# Side-chain requirements for a nanobody against a DUF3764 protein

A surface that mixes exposed hydrocarbon with charged groups sets a binder two tasks: covering the nonpolar patches and supplying partners for the polar groups it takes away from water. The site considered here, on a DUF3764 domain-containing protein from Chloroflexota, is such a surface, with helices and strands that present valines and methionines among acidic and basic residues. The binder is a 115-residue nanobody.

Target sequence: MSAIMVVKNTLKDYATWRSVFDDNREMRMEYGIKEKGIYQTKEDPNEVIVVMHIDDVTRVQEFMKRIEDMGIMDEAGVIDVVRTPCIDVS

Starting nanobody: QVQLQESGGGLVQPGGSLRLSCAASGSIDFILRRGWYRQPPGKQREWVATINSRGKTYYADSVKGRFAISRDNAKNTVYLQMNDLKPEDTAVYYCNADGLLGNSWGQGTQVTVSS

Predicted starting complex, target first:
Amino acid sequence: MSAIMVVKNTLKDYATWRSVFDDNREMRMEYGIKEKGIYQTKEDPNEVIVVMHIDDVTRVQEFMKRIEDMGIMDEAGVIDVVRTPCIDVS
Amino acid sequence: QVQLQESGGGLVQPGGSLRLSCAASGSIDFILRRGWYRQPPGKQREWVATINSRGKTYYADSVKGRFAISRDNAKNTVYLQMNDLKPEDTAVYYCNADGLLGNSWGQGTQVTVSS
């Protein structure tokens, strides 16, 4: 079951987050998770919106548990996350 | 499905204190982060504080040193201790849980700081 997820990240530092995010792309792809776009808000460069395509939502739990257990979110300086599941109406 | 219920809001004088509570129920096994947002009158909802699954806490600059987020895992409850309250802290406060497939939000509790 595929999904689109709009993820708003509040970050300590964009450059640090981006490096960690890019370093983990191969792992995300193993779980069928691909970014379709990465956007900074105009008012705060440390507020970053990522549009994610998810091939199979049942695998997202395994992925999220893995990156939490490895401390990757803390390494990336992720302060807070708001996730909005979406339907593609295009 | 995660249900969140806030409590502890009210009217308080400047310099006063309040403690907000947020009880979680339902499908709570997949909660990654808990936090608080607030919506001041006529403004957009803004982030206040977060506690992550590893227990690390983060605060907005405007509340740092005055507010403290904590949790009681046995009660599935998150608290926001608000000290040295100022008129600009007046807002509806929402608790938030970042889950696997989206965020859950409480209904909000009003905090009014006025002399």
């Amino acid at each position: 079951m595929s999904a689109i997820m709009v993820v708003k990240n509040t970050l300590k530092d964009y450059a640090t987050w981006r490096s960690v995010f890019d370093d983990n792309r191969e792992m995300r792809m193993e779980y069928g998770i691909k970014e379709k776009g990465i956007y900074q808000t105009k008012e705060d460069p440390n507020e970053v919106i990522v549009v994610m395509h998810i091939d199979d939502v049942t695998r997202v739990q395994e992925f999220m548990k893995r990156i939490e257990d490895m401390g990757i979110m803390d390494e990336a300086g992720v302060i807070d996350v708001v996730r909005t599941p979406c339907i593609d109406v295009s | 499905q995660v249900q969140l219920q806030e409590s502890g809001g009210g009217l308080v004088q400047p310099g006063g204190s309040l403690r907000l509570s947020c009880a979680a129920s339902g499908s709570i096994d997949f909660i990654l982060r808990r936090g608080w947002y607030r919506q001041p009158p006529g403004k957009q909802r803004e982030w206040v504080a977060t506690i992550n699954s590893r227990g690390k806490t983060y605060y907005a600059d405007s509340v740092k040193g005055r507010f403290a987020i904590s949790r009681d895992n046995a009660k599935n409850t998150v608290y926001l201790q608000m000290n040295d309250l100022k008129p600009e802290d007046t807002a509806v406060y929402y608790c938030n849980a970042d889950g696997l497939l989206g965020n859950s939000w409480g209904q909000g509790t009003q905090v009014t700081v006025s002399s």

All structures and outcomes come from computation and interface scoring, and none has been measured in the laboratory. Residues are numbered sequentially along each chain, without an antibody numbering scheme. Each trial is compared with the parent, the best design up to that point.

## Trial 1

T50A/S53V/N103S is predicted to be severely damaging. In the parent, all three side chains make hydrogen bonds to the target: Thr50 in CDR2 to Asp80, Ser53 in CDR2 to Glu68, and Asn103 in CDR3 to the backbone of Val81 and Arg83. Alanine and valine cannot form such side-chain bonds, and serine has a shorter reach than asparagine. These losses may explain why no reliable complex emerges. The parent is retained.

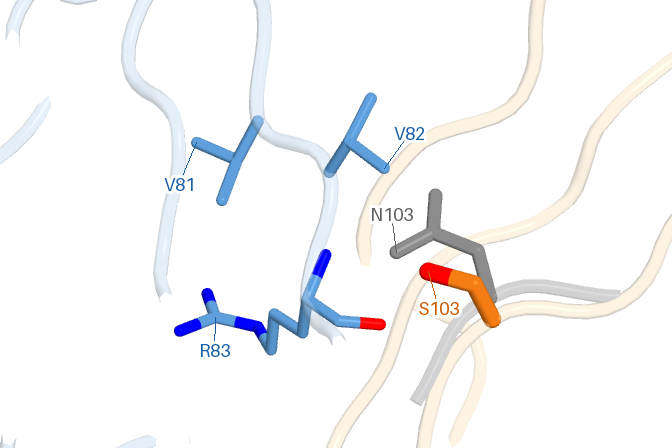
N103S overlaid on the parent's pose near target Val81, Val82 and Arg83, with the old side chain gray, the new one orange and target residues blue, as in all close-ups. These views use one predicted model apiece and draw its polar contacts as dashes; a bond that most other predictions lack is treated as absent in the text.

## Trial 2

With F30N/L100V, predicted binding is improved. In CDR1, Phe30 rests against target Gln61, which Asn30 only grazes. In CDR3, Val100 keeps the leucine's contacts with target Val60 and Gln61 and adds Met64, while the backbone of neighbouring Gly99 gains a hydrogen bond to target Arg83. A shorter side chain may let the loop settle more closely, although neither change is tested alone. This variant becomes the parent.

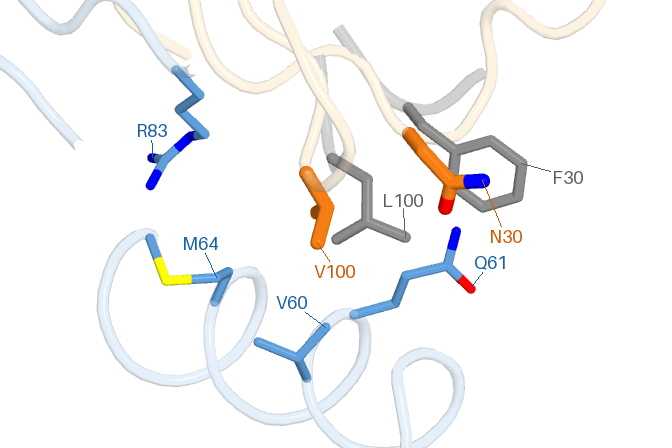
L100V and F30N with target Val60, Gln61, Met64 and Arg83.

## Trial 3

L101V/G102E is inferior by the score. Binder Leu101 lies against target Val57, whereas the shorter valine meets the more polar Gln61. Binder Gly102 only skirts target Arg83 and Pro85; its glutamate replacement leans on Pro85 but forms no salt bridge with the arginine. The backbone bond from Gly99 to target Arg83 also disappears. The pair appears to disturb CDR3 without adequate compensation and is discarded.

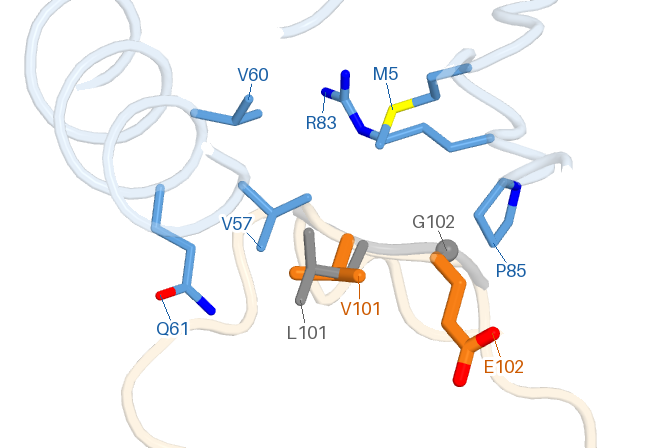
L101V and G102E with target Met5, Val57, Val60, Gln61, Arg83 and Pro85.

## Trial 4

The L32Y/T50S/S53G variant is predicted to bind much more weakly. Tyr32 in CDR1 covers target Met64 and Glu68, as leucine does. Ser50 keeps the hydrogen bond to target Asp80 but loses threonine's packing. Gly53 bonds to target Glu68 through its backbone, where the parent's serine makes only faint contact.

Nearby, binder Arg33 gives up its salt bridge with Glu68, escapes the like charge of target Arg83 and bonds to the backbone of target Ile79. With gains and losses so mixed, the contacts do not explain the size of the decline. The parent stands.

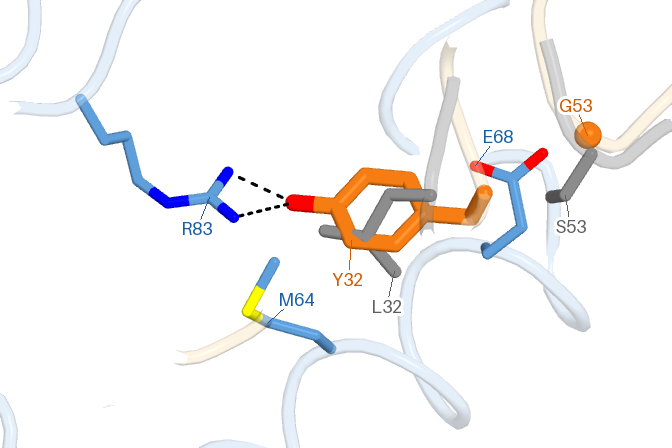
L32Y and S53G with target Met64, Glu68 and Arg83.

## Trial 5

N52P/L101Q/N103I is predicted to be strongly deleterious, and no dependable pose is found. Proline cannot reproduce the hydrogen bond from Asn52 in CDR2 to target Asp74, and it constrains the loop. Glutamine puts a polar amide where Leu101 meets target Val57, and isoleucine removes the amide with which Asn103 bonds to the target strand. Any of these could contribute, and none is kept.

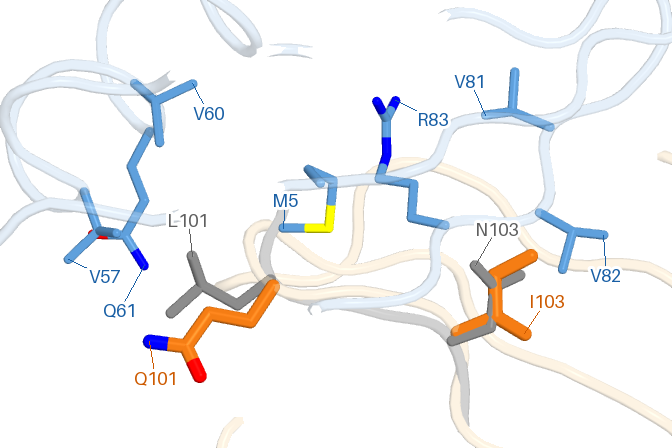
N103I and L101Q overlaid on the parent's pose, near target Val57, Val81, Val82 and Arg83.

## Trial 6

Predicted binding is sharply reduced by T50A/Y58F/V100S, which yields no convincing complex. Alanine removes the hydroxyl that binder Thr50 offers target Asp80. In CDR2, phenylalanine preserves the ring that Tyr58 lays against target Lys12 and Ile79, and serine replaces the Val100 that contacts target Val60, Gln61 and Met64. The lost Asp80 bond is a plausible cause, but it is not isolated. The parent is unchanged.

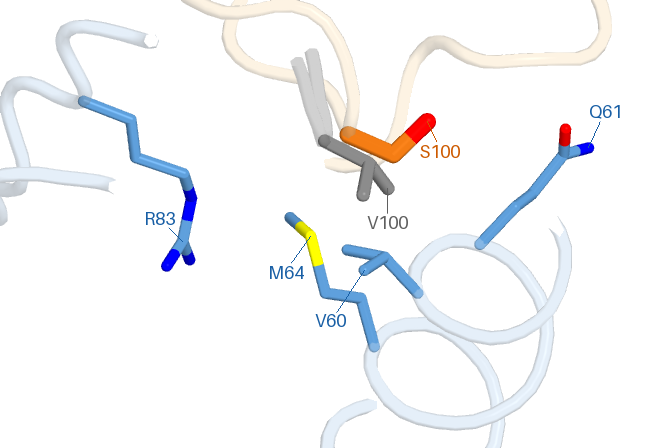
V100S with target Val60, Gln61, Met64 and Arg83.

## Trial 7

N30K/Y58W/L101G is far inferior by the score. The nanobody adopts a different pose, in which Lys30 pairs with target Glu26 instead of brushing Gln61. Trp58 lies on target Asp74 and Glu75, away from the tyrosine's partners Lys12 and Ile79. Gly101 has no side chain to offer target Val57 and bonds through its backbone to target Glu30. These new contacts evidently do not make up for the original arrangement, so the variant is set aside.

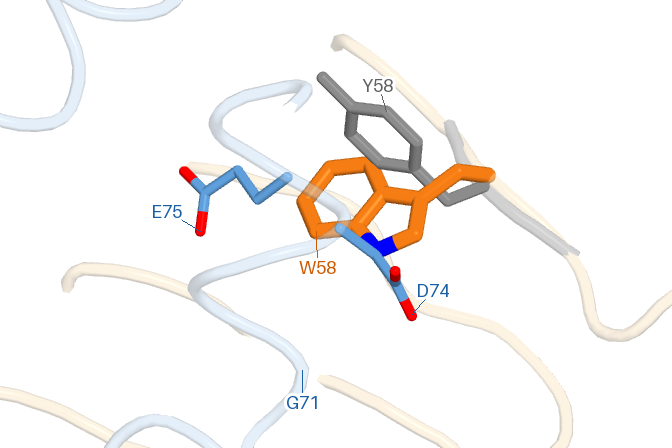
Y58W with target Gly71, Asp74 and Glu75, the parent being overlaid on the variant's pose.

## Trial 8

D29S/L32Y/N103T is predicted to be advantageous. Binder position 29 makes no persistent contact as either residue, and Tyr32 keeps the leucine's contacts with target Met64 and Glu68. Thr103 gives up the bond to the backbone of target Val81 but retains the packing on Val82 and the bonds to the backbone of Arg83. Threonine's hydroxyl and methyl group plausibly suit this partly polar strand edge.

Elsewhere, binder Trp105 gains contact with target Val82, Arg54 bonds to the backbone of target Glu68, and Arg33 shifts from target Val81 to Met73, while Leu101 loosens from target Val57. Because L32Y also appears in trial 4, its own contribution is uncertain. All three changes are carried forward.

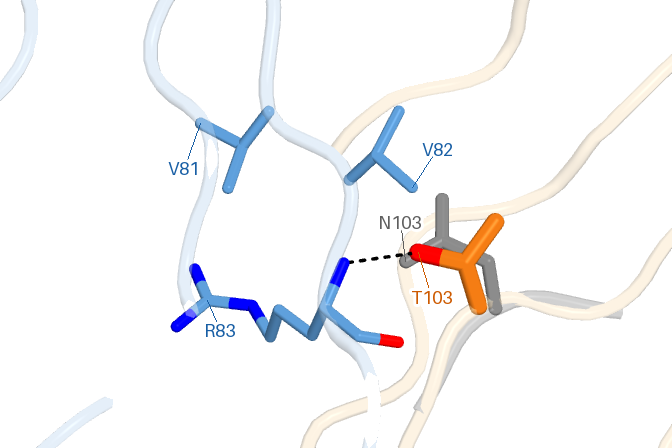
N103T with target Val81, Val82 and Arg83.

## Trial 9

For N96E/L101F/T103I, predicted binding is greatly reduced, with no trustworthy pose. In CDR3, Asn96 lies at the margin of target Val82, where glutamate would bring a charge toward hydrocarbon. Leu101 only lightly touches target Met5, Val57 and Pro85, and phenylalanine adds bulk there. Isoleucine keeps the branching of Thr103 but lacks its hydroxyl for the target backbone at Arg83. The causes cannot be separated, and the parent is retained.

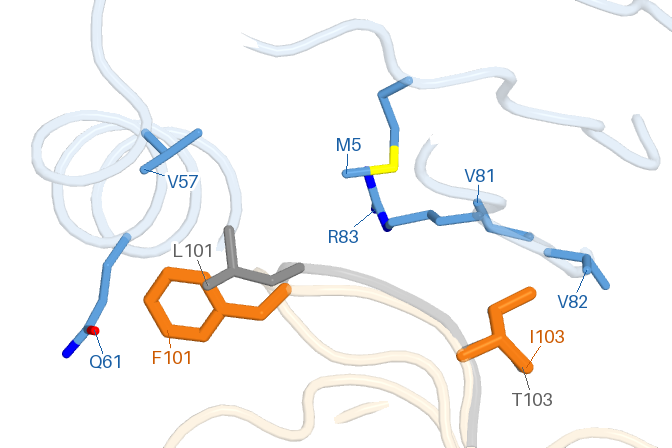
T103I and L101F overlaid on the parent's pose, near target Met5, Val57, Val82 and Arg83.

## Trial 10

Y58E/L101F/T103E is predicted to be highly damaging. Glutamate at binder position 58 could in principle pair with target Lys12, but it removes the ring covering that residue and Ile79. Glutamate at 103 likewise sits near target Arg83, yet cannot donate threonine's hydrogen bond to its backbone. Phe101 again enlarges a lightly engaged side chain. No credible complex results, suggesting that a nearby opposite charge is not enough, and the changes are dropped.

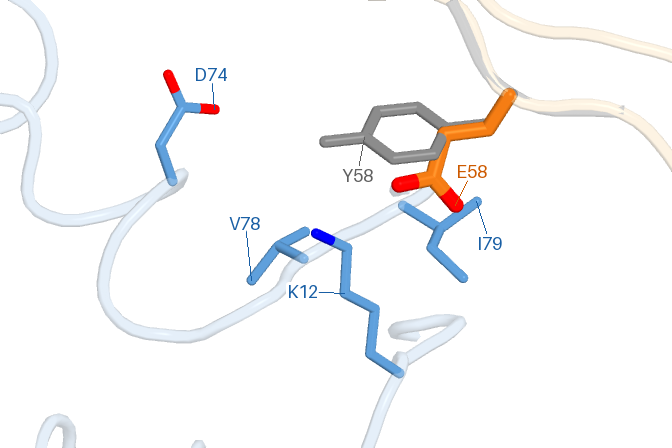
Y58E overlaid on the parent's pose, near target Lys12, Asp74, Val78 and Ile79.

## Trial 11

The S53T/G99L/V100G variant is predicted to bind more tightly. Thr53 keeps the serine's hydrogen bond to target Glu68 and adds packing against it. Gly99 only skims target Arg83, whereas Leu99 bonds through its backbone to target Gln61. Gly100 surrenders the valine's packing on target Val60, Gln61 and Met64, leaving only glancing contacts.

Binder Tyr32 now hydrogen-bonds to Gln61 and Leu101 regains target Val57, although Arg33 loses its salt bridge with Glu68 and its contact with Met73. Moving the glycine along by one position may let CDR3 fit the helix better. This variant becomes the parent.

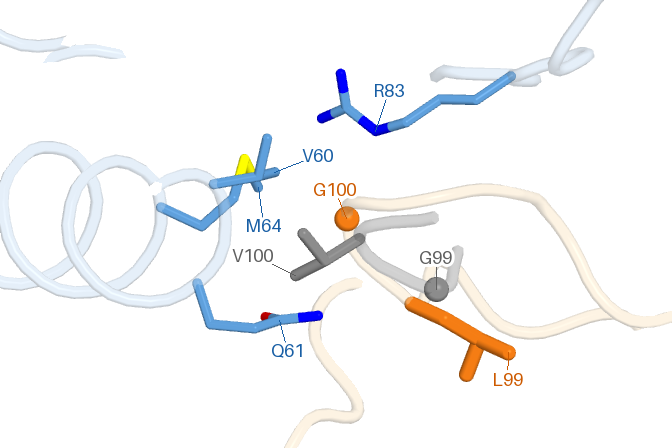
V100G and G99L with target Val60, Gln61, Met64 and Arg83.

## Trial 12

Y32Q/R33I/T53S ranks as markedly inferior by the score. In the parent, Tyr32 engages target Gln61, Met64 and Glu68, and Arg33 bonds to the backbone of target Val78 and Ile79. Neither replacement holds a lasting contact, and binder Asn30 and Leu101 lose target Gln61 and Val60, respectively. Since Ser53 preserves the contacts with Glu68, the disengagement of CDR1 is the likelier cause. The parent stands.

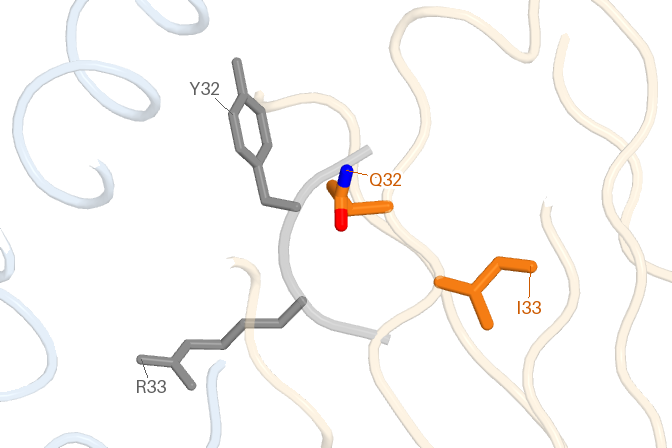
R33I and Y32Q, with the parent overlaid on the variant's pose and no target residue near enough to draw.

## Trial 13

T50N/D98N is predicted to be very deleterious, leaving the pose unresolved. Asp98 in CDR3 forms a salt bridge with target Arg83, which asparagine cannot do despite its similar shape. Asparagine at binder position 50 can still donate a hydrogen bond, but perhaps not with the geometry that threonine offers target Asp80. Neither change is adopted.

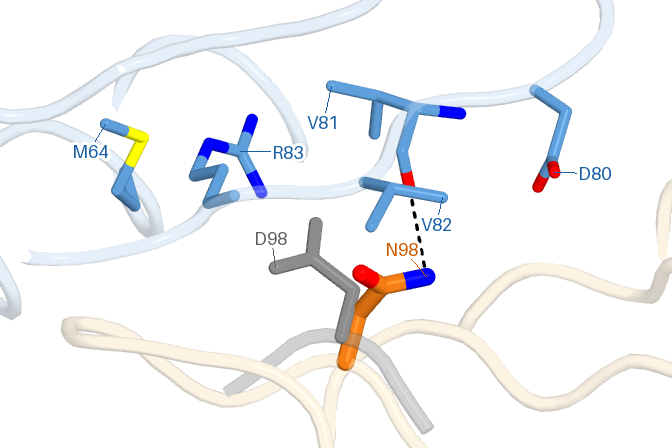
D98N with target Met64, Asp80, Val81, Val82 and Arg83.

## Trial 14

T53Y/N96F/D98W is expected to bind far more weakly and gives no reliable complex. Large rings replace three small polar binder residues: Thr53 at target Glu68, Asn96 beside target Val82, and Asp98 at target Arg83. Crowding and the loss of the salt bridge are both reasonable explanations. The parent is kept.

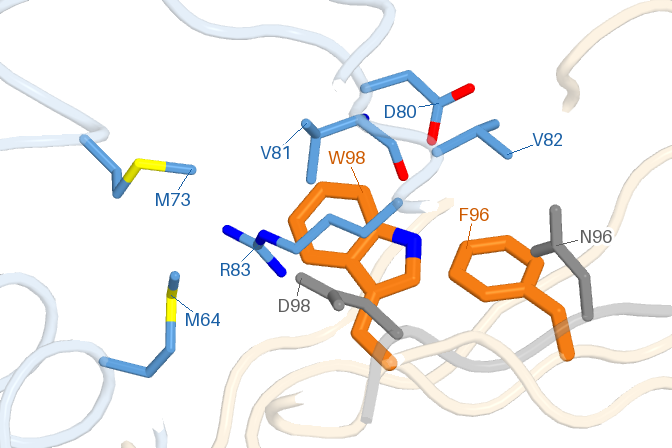
D98W and N96F with target Met64, Met73, Asp80, Val81, Val82 and Arg83.

## Trial 15

With T50A/N52T, predicted binding is substantially reduced. Ala50 still touches target Asp80 but cannot hydrogen-bond to it, and Thr52 scarcely reaches target Asp74, the asparagine's partner. Binder Arg33 gains a salt bridge with Asp74 and Asp98 gains contact with target Val81, but these apparently do not offset the two lost CDR2 bonds. The variant is discarded.

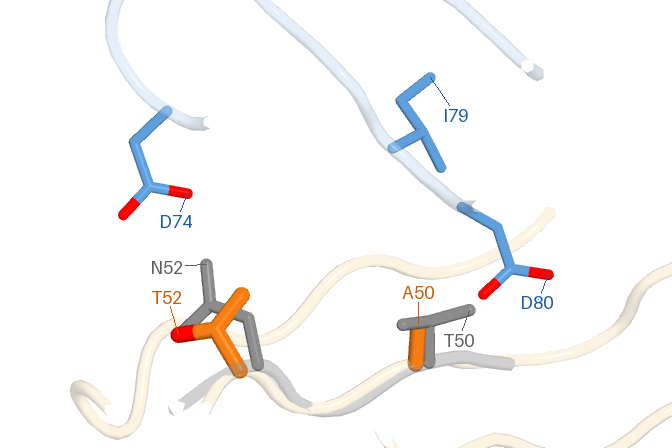
T50A and N52T with target Asp74, Ile79 and Asp80.

## Trial 16

N30T/K56D/G100M is predicted to be severely damaging. Thr30 loses the asparagine's contact with target Gln61. In CDR2, Asp56 removes the like-charge pairing of Lys56 with target Lys12 but gains no steady partner. Met100 presses on Gln61, which glycine only grazes.

Hydrogen bonds are lost from binder Tyr32, Asn52 and Arg54 to target Gln61, Asp74 and the Glu68 backbone, respectively, and Arg33 approaches the like charge of target Arg83. This spread of losses suggests a shift across the interface. The parent is retained.

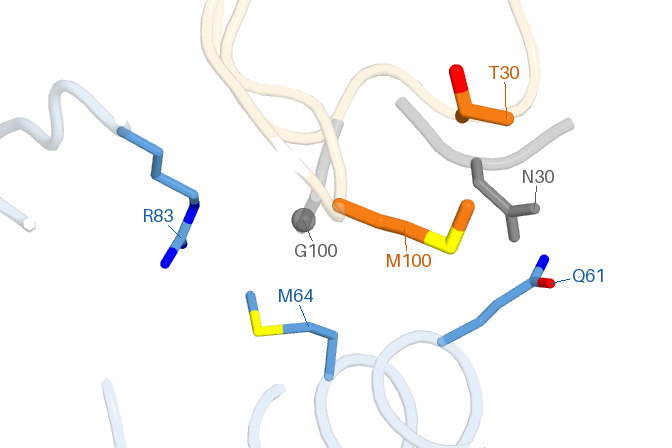
G100M and N30T with target Gln61, Met64 and Arg83.

## The resulting design and the demands of the site

The best design is that of trial 11, which differs from the start by D29S/F30N/L32Y/S53T/G99L/L100G/N103T. It is far superior to the start by the score, and its interface is predicted with confidence.

Final nanobody: QVQLQESGGGLVQPGGSLRLSCAASGSISNIYRRGWYRQPPGKQREWVATINTRGKTYYADSVKGRFAISRDNAKNTVYLQMNDLKPEDTAVYYCNADLGLGTSWGQGTQVTVSS

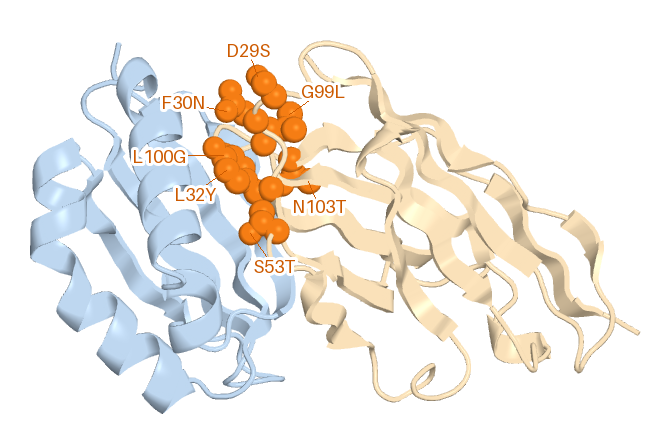
The whole final complex, with the target pale blue, the binder pale orange and the side chains that differ from the start shown as orange spheres.

Since every trial combines changes, preferences at single positions remain inferences. The predictions favor hydrogen-bond donors facing the target's acids: binder Thr50 and framework Tyr37 at Asp80, Asn52 and Arg54 at Asp74, and a small hydroxyl side chain such as Thr53 at Glu68. Along the target strand, they favor Asp98 opposite Arg83, Thr103 against the backbone, and Arg33 reaching the backbone of Val78 and Ile79.

For packing, the predictions favor aromatic cover from binder Trp47 and Tyr58 over target Ile79 and from Trp105 over Val82. On the helical side, they favor Tyr32 across target Gln61, Met64 and Glu68, a small residue at position 100 (glycine when Leu99 precedes it), and Leu101 against target Val57 and Val60.

The changes to avoid are those seen only in variants with weaker predicted binding: replacing binder Thr50, Asn52, Tyr58, Asp98 or Leu101, stripping Tyr32 and Arg33 together, putting isoleucine at 103, or adding acids merely because a basic target residue lies nearby.